The site addressed here, on a BlaI/MecI/CopY-family transcriptional regulator from Bacillota, posed a problem of mixed chemistry. Its strands, with the neighbouring loops and helix, placed acidic and basic side chains beside aromatic and small nonpolar ones, so a binder had to cover hydrophobic surface without leaving buried charges unpaired.

The target sequence was: MELTKNEIEIMEVLWSEQRPLTRTEIVNLSVDKSWKDSSIHILLNSLLKKNAIREAGYVRTGKGFGRTFEPTKSGERYYAGILAKIARKTSISMLFSKLIESEDITDETIEELEELLKKKRE

The starting antibody Fv had the sequences: VH: EVQLVQSGAEVKKPGSSVKVSCKASGGTFKYLVISWVRQAPGQGLEWMGGIDLVYGAANYAQKFQGRVTITADESTSTAYMELSSLRSEDTAVYYCARLGGGGAVYIDSWGQGTLVTVSS VL: NFMLTQPHSVSESPGKTVTISCTRSSGNIEGYPVYWYQQRPGSAPTTVIYRDEGRPSGVPDRFSGSIDSSSNSASLTISGLKTEDEADYYCQSWDVSEISLVFGGGTKLTVL

Structure prediction before any mutation:
């Protein structure tokens, strides 16, 4: 299974809400998204084809019905793996930044880090 | 929790109609869809159709399209299932059931069942 | 349009484990949630598994559900069998094209 950045953003919304969502709910809950609202139909169809999400049910939307969507077990596993990978890649840099900003870091520790960085650059 | 109470057993002649009621009470009514499922003697469960009690919109299994009418009275939280042109093979226990909230399509609550016997 | 096929009957001794299968005839079993209901003789059904693996409040943890995509099937597993588990069990999914519920044919569990 291989998801695009836009598809992963949709998985994030579905993961965090922990309930089946309609197309409209996914659009409204997708803050700071990289994709346009008009792309939701194509993205959902791609996720369905990739077996990352499934149609969980429906709700009344006035006179019609709105399908609801949720992750499959395969999709949940894939997204959890992406989160773990991203956390490993970014956690060292973020941890370093937070340690430098922390009152708990000593001048001695800063000097040690500076020496390590100088060695790495050589 | 939501409780579903159905009308009593009925004995009907072939060619007639039966109307079974299902009153929802107790619990939280944030989202209420009533489904109808029947079970002939010694047989499995068969979905007939359902209705959203808030909007009154019904949908039906293709097998029963044209013979079944499902209606609702929101003010009394009551759904009705009417099956017309009854035949002996319509002898069954008829259940109403609540679909789970949040846009799911599973049954989280069942009525006690209503036996409808079609005999000459 | 699809069917859910269950074995007609299964039996096992108290304290043992039984698994009831539910095979989808067309389409992907993983593509739609699967539900399981228990029906004791003379009683209305009750939900024992929702959304493949979830248990409603009050359902013992010895009831579990699973999906096997390779065989296109769902399973209900009951461990530590008790005589009170003797019942009919139905799987259920839904048909998005007709907005309808689809039940399996049912499985009679006998606890010897």
């Amino acid at each position: 299974m291989e998801l695009t950045k836009n598809e992963i953003e949709i998985m994030e919304v579905l993961w965090s809400e922990q309930r089946p969502l309609t197309r409209t709910e996914i659009v409204n809950l997708s803050v700071d998204k990289s994709w346009k609202d008009s792309s939701i139909h194509i993205l959902l169809n791609s996720l369905l084809k990739k077996n990352a999400i499934r149609e969980a049910g429906y709700v009344r939307t006035g006179k019609g019905f709105g399908r609801t969507f949720e992750p499959t077990k395969s999709g949940e596993r894939y997204y959890a793996g992406i989160l773990a990978k991203i956390a490993r890649k970014t956690s060292i840099s973020m941890l370093f930044s937070k340690l430098i900003e922390s009152e708990d870091i000593t001048d001695e520790t800063i000097e040690e880090l500076e020496e390590l960085l100088k060695k790495k650059r050589e | 929790e939501v409780q579903l109470v159905q009308s009593g057993a009925e004995v009907k002649k072939p060619g007639s109609s039966v109307k079974v009621s299902c009153k929802a009470s107790g619990g939280t009514f944030k989202y209420l869809v009533i489904s109808w499922v029947r079970q002939a003697p010694g047989q499995g469960l068969e979905w007939m159709g359902g209705i959203d009690l808030v909007y009154g919109a019904a949908n039906y299994a293709q097998k029963f399209q044209g013979r079944v009418t499902i209606t609702a009275d929101e003010s009394t939280s009551t759904a009705y299932m009417e099956l017309s042109s009854l035949r002996s093979e319509d002898t069954a226990v008829y259940y109403c059931a609540r679909l789970g909230g949040g846009g799911a399509v599973y049954i989280d609550s069942w009525g006690q069942g209503t036996l409808v016997t079609v005999s000459s | 349009n699809f069917m859910l096929t269950q074995p007609h009957s299964v039996s096992e001794s108290p304290g043992k484990t039984v698994t009831i299968s539910c095979t989808r005839s067309s389409g992907n079993i993983e593509g739609y949630p699967v539900y399981w209901y228990q029906q004791r003789p003379g009683s209305a059904p009750t939900t024992v598994i929702y959304r493949d693996e979830g248990r409603p409040s009050g359902v013992p943890d010895r009831f579990s559900g699973s999906i096997d995509s390779s065989s296109n099937s769902a399973s209900l597993t009951i461990s530590g069998l008790k005589t009170e588990d003797e019942a009919d069990y139905y799987c259920q999914s839904w048909d998005v094209s007709e907005i309808s519920l689809v039940f399996g044919g049912g499985t009679k569990l006998t606890v010897l």

Residues were numbered sequentially along each chain, not by an antibody convention. Binder residues are marked heavy-chain or light-chain, and the template is the best design at each stage. Every structure and binding outcome came from computation, not experiment.

Light-chain V96L gave what was likely a poorer binder than the template. This CDR-L3 valine had rested against target E55 and R67. The variant could not be placed reliably, so the cause was uncertain, but the longer leucine may have fitted less well between them.

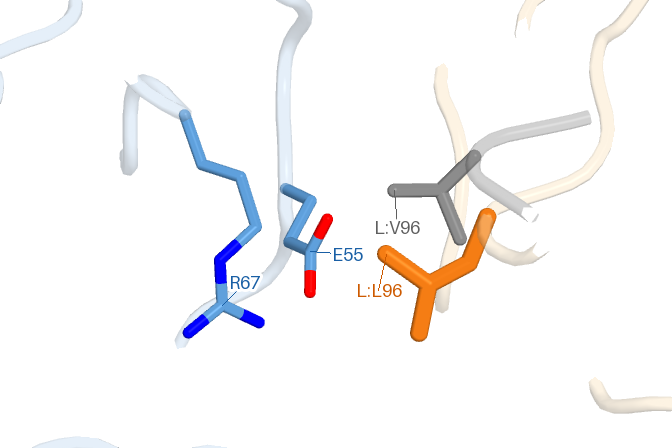
Light-chain V96L beside target E55 and R67, with the old side chain in gray, the new in orange and target residues in blue. These views use one predicted model apiece and draw its polar contacts as dashes; the text counts only contacts that most of the models share.

According to the prediction, light-chain E30G/D52L made the binder far worse at holding the target. The CDR-L1 glutamate had hydrogen-bonded to target N51 and S74, and the CDR-L2 aspartate had formed a salt bridge with target R54. Neither new side chain could supply such bonds, and no dependable pose emerged, although the pairing obscured each substitution's share.

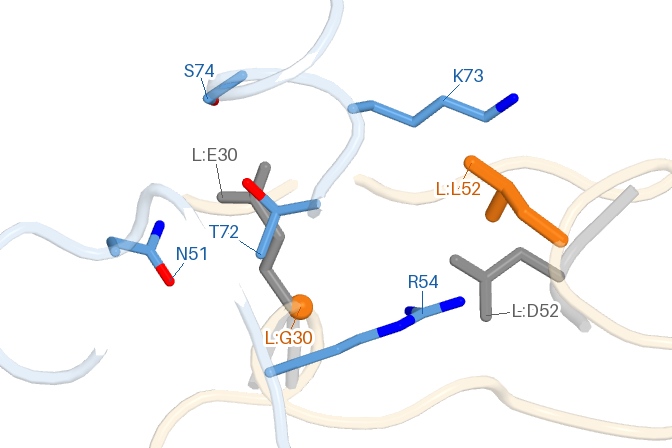
Light-chain E30G/D52L laid onto the template's pose, with target N51, R54, T72, K73 and S74.

Light-chain I99W sharply reduced predicted binding. The CDR-L3 isoleucine had nestled against the rings of target Y58 and F65. Tryptophan is also hydrophobic, but its bulk plausibly exceeded the available space; the modelled complex was too uncertain to confirm this.

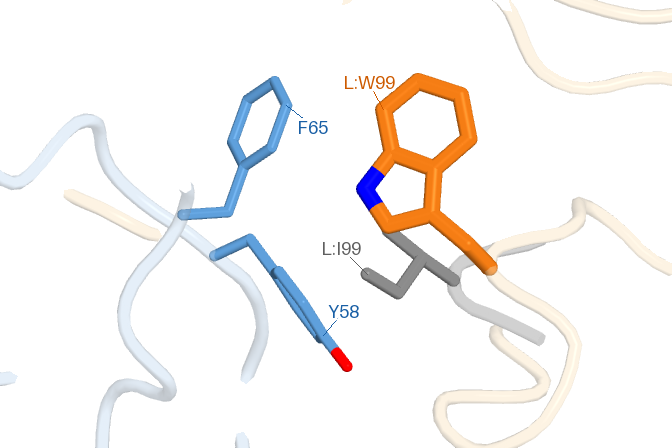
Light-chain I99W with target Y58 and F65.

For modelled binding, light-chain W94F was strongly detrimental. This CDR-L3 tryptophan had lain along the target strand from E55 to Y58. The variant had no well-defined placement, and a reasonable inference was that the smaller ring covered this stretch less effectively.

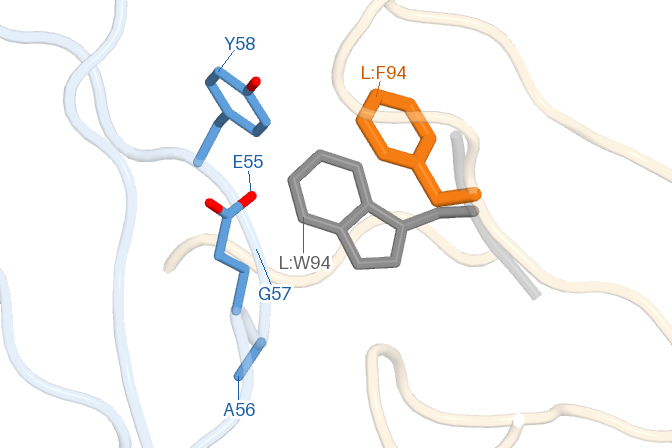
Light-chain W94F with target E55, A56, G57 and Y58.

The computed affinity of the light-chain E30G variant came out far behind that of the template. Glycine removed the side chain that bonded to target N51 and S74, possibly loosening the loop too, and the binding mode became uncertain. This substitution alone could thus account for the earlier paired loss, leaving the effect of light-chain D52L unresolved.

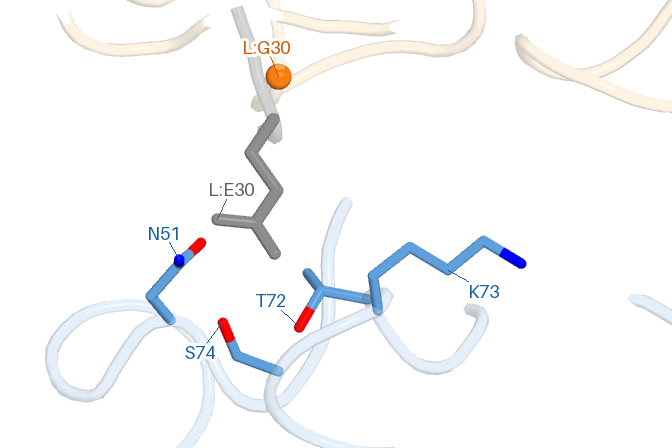
Light-chain E30G with target N51, T72, K73 and S74.

Heavy-chain G103D was predicted to yield a much poorer binder. The CDR-H3 glycine had hydrogen-bonded through its backbone to target T68. So close an approach may have left no room for a charged side chain, or required a conformation favoured by glycine, but no trustworthy pose distinguished these explanations.

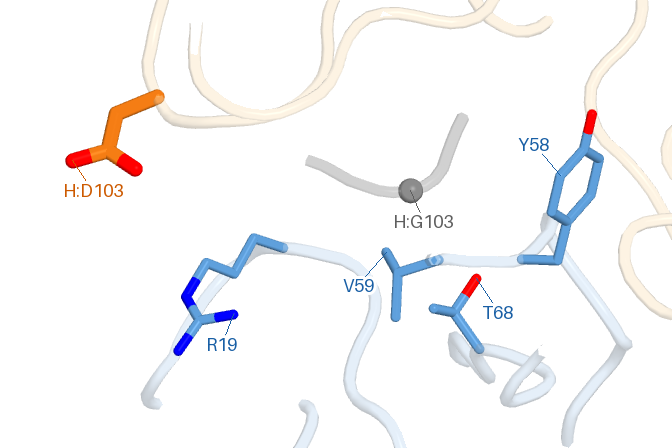
Heavy-chain G103D laid onto the template's pose, with target R19, Y58, V59 and T68.

In the model, light-chain Y32T made the binder better at holding the target. Both residues at this CDR-L1 position only grazed target R54 and E55. However, neighbouring light-chain G31 gained a backbone-to-backbone hydrogen bond with target E55, and heavy-chain Y55 gained contact with target G62. The smaller side chain may have let the loop settle against the strand. This variant became the template.

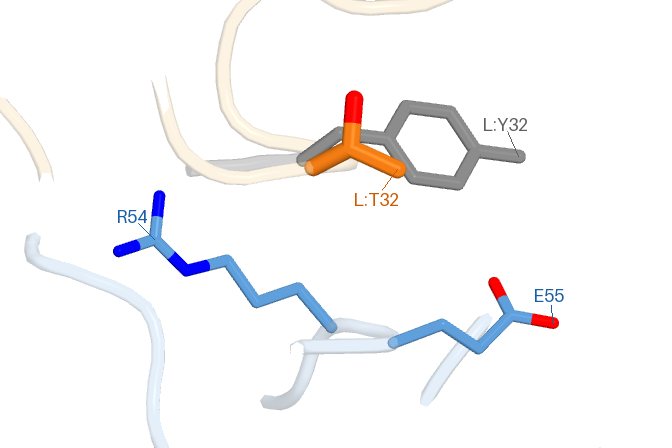
Light-chain Y32T with target R54 and E55.

In this background, light-chain I99R reduced expected binding. Isoleucine had packed against target Y58, whereas arginine found no lasting partner, and the bond from light-chain G31 to target E55 disappeared. A new salt bridge from light-chain E30 to target R77 and contact between heavy-chain Y31 and target R60 did not compensate. A long, charged side chain appeared ill suited to this aromatic patch.

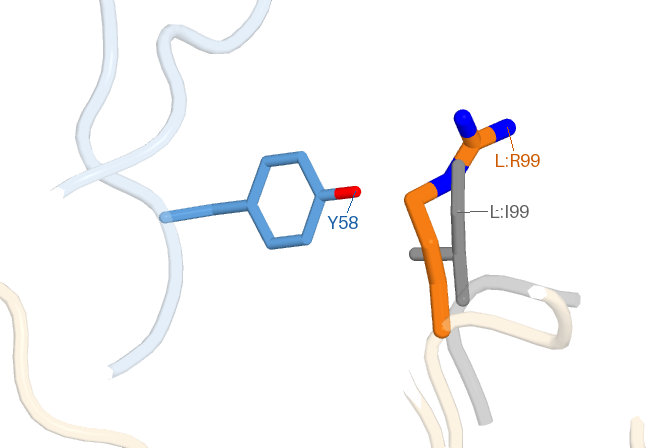
Light-chain I99R with target Y58.

Light-chain W94F, applied to the new template, was detrimental to predicted binding. Here both tryptophan and phenylalanine lay against target Y58, so the contacts did not explain the loss, though the smaller ring surface remained a possible cause.

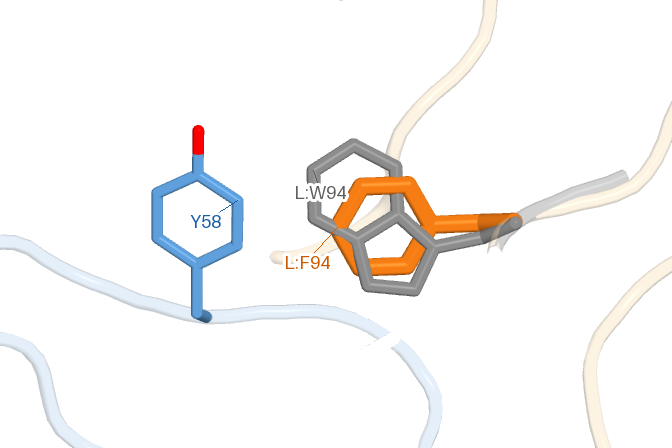
Light-chain W94F with target Y58.

With heavy-chain Y55E/light-chain W94F, modelled affinity fell far behind the template's. The CDR-H2 tyrosine had touched target R60 and G62, while glutamate retained only R60. The phenylalanine met target A56 and G57 in addition to the Y58 contacted by tryptophan. Because the loss exceeded that from light-chain W94F alone, the glutamate probably added a cost, suggesting that an aromatic face served this loop better than a charge opposite to the arginine's.

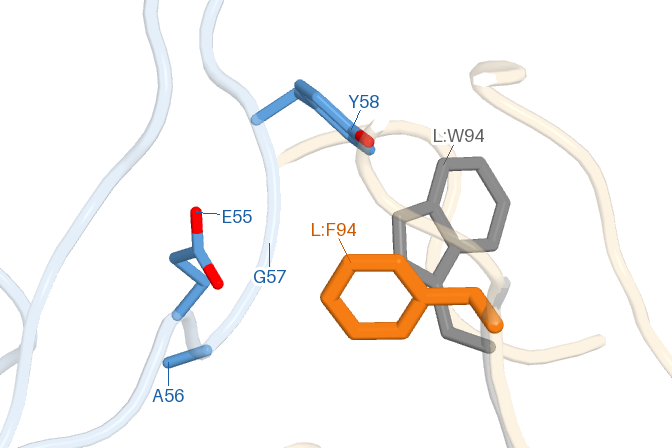
The light-chain W94F substitution of this pair, with target E55, A56, G57 and Y58.

Light-chain I99V gave a binder likely on par with the template, which was retained. Valine preserved the packing against target Y58 and also reached F65. Being nonpolar and β-branched like isoleucine, it presumably offered much the same shape.

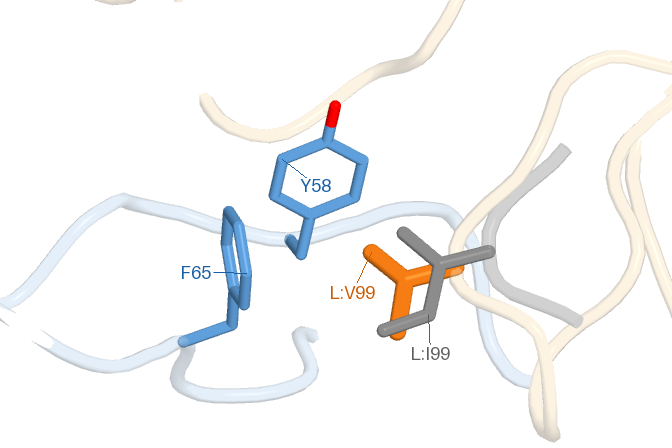
Light-chain I99V with target Y58 and F65.

By prediction, light-chain I99M left the binder worse at holding the target. Methionine likewise kept target Y58 and added F65, so contacts alone did not separate it from valine. Its flexible, unbranched chain may have been costlier to fix in place, consistent with a preference for compact β-branched residues across all the substitutions tried here.

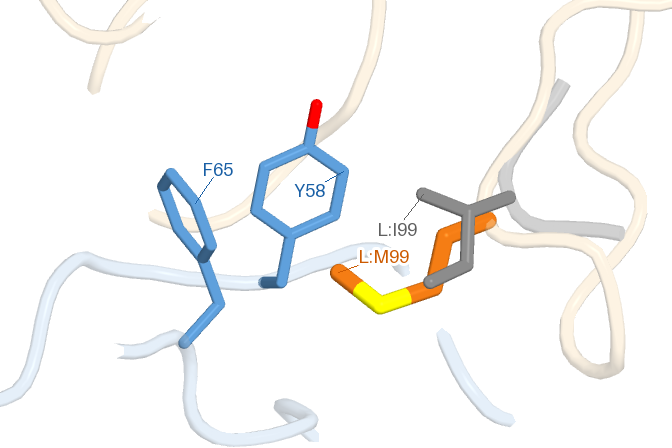
Light-chain I99M with target Y58 and F65.

Heavy-chain V54L/light-chain E53W boosted computed binding. Neither valine nor leucine at the CDR-H2 position engaged the target steadily. In CDR-L2, tryptophan exchanged a salt bridge with target K73 for packing against that lysine, whose methylene chain can complement an aromatic ring. Light-chain W94 also gained a hydrogen bond to the backbone of target A56. Neither substitution was tested alone, so the gain could not be apportioned, and both entered the template.

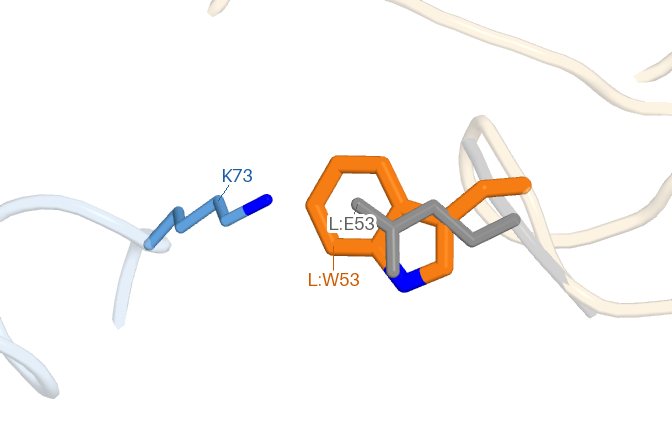
The light-chain E53W substitution of this pair, with target K73.

Heavy-chain L99R was predicted to be beneficial for binding. The CDR-H3 leucine had scarcely reached target Y58, whereas arginine packed against it and hydrogen-bonded to both its side chain and its backbone. Greater reach, ending in hydrogen-bond donors, probably explained the improvement, and the substitution was carried forward.

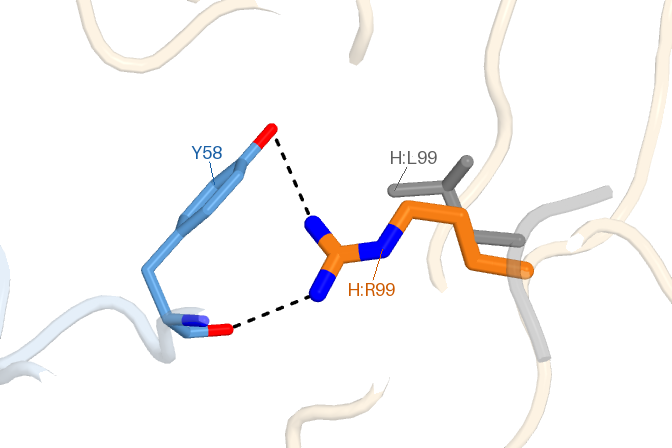
Heavy-chain L99R with target Y58.

The expected affinity of the light-chain P33Q variant came out far below the template's. This CDR-L1 proline had sat against target R54 and A56, and with glutamine no reliable complex was obtained. A flexible polar residue may have sacrificed both the snug packing and the backbone restraint of the ring.

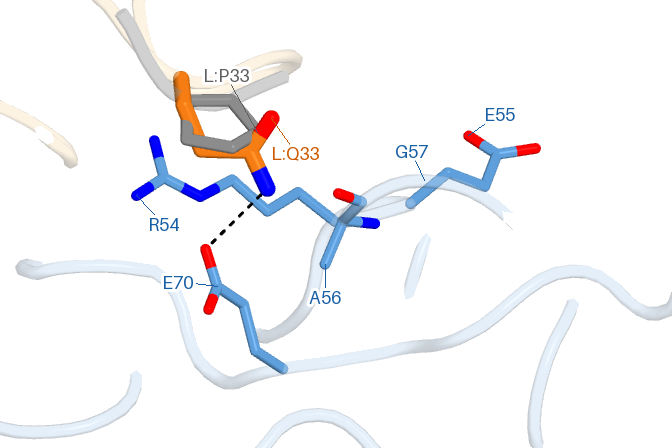
Light-chain P33Q with target R54, E55, A56, G57 and E70.

The best design overall combined heavy-chain V54L/L99R with light-chain Y32T/E53W. Its interface was modelled with confidence, and it was predicted to bind far better than the starting Fv.

Its sequences were: VH: EVQLVQSGAEVKKPGSSVKVSCKASGGTFKYLVISWVRQAPGQGLEWMGGIDLLYGAANYAQKFQGRVTITADESTSTAYMELSSLRSEDTAVYYCARRGGGGAVYIDSWGQGTLVTVSS VL: NFMLTQPHSVSESPGKTVTISCTRSSGNIEGTPVYWYQQRPGSAPTTVIYRDWGRPSGVPDRFSGSIDSSSNSASLTISGLKTEDEADYYCQSWDVSEISLVFGGGTKLTVL

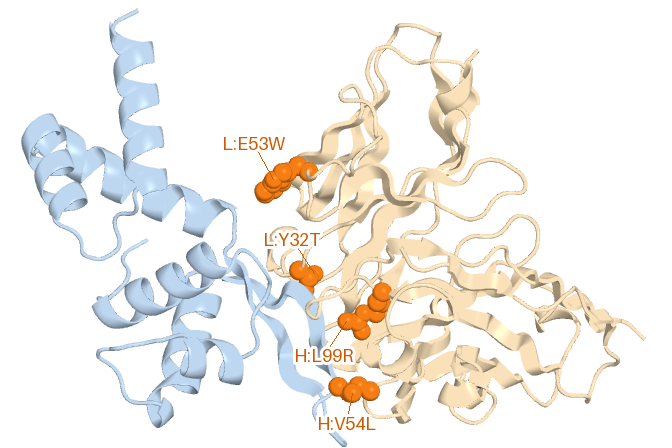
The whole final complex, with the target in pale blue, the binder in pale orange and side chains that differ from the start as orange spheres.

Taken together, the predictions favoured a binder fitted closely to the target strand from R54 to Y58. Around target Y58, they preferred a long hydrogen-bond donor at heavy-chain 99, tryptophan at light-chain 94, isoleucine or valine at light-chain 99, and glycine at heavy-chain 103. Along the rest of this stretch, they favoured compact light-chain residues: T32, P33 and V96. At the margins, the preferred design kept light-chain E30 bonded to target N51, light-chain D52 and R51 paired with target R54 and E70 respectively, and aromatic heavy-chain Y55 against target R60 to G62. Light-chain W53 against target K73 was supported only in company with heavy-chain L54. The predictions disfavoured shrinking or replacing the contacting aromatic rings, removing the CDR-L1 glutamate, and putting bulky, flexible or charged side chains where compact ones already fitted.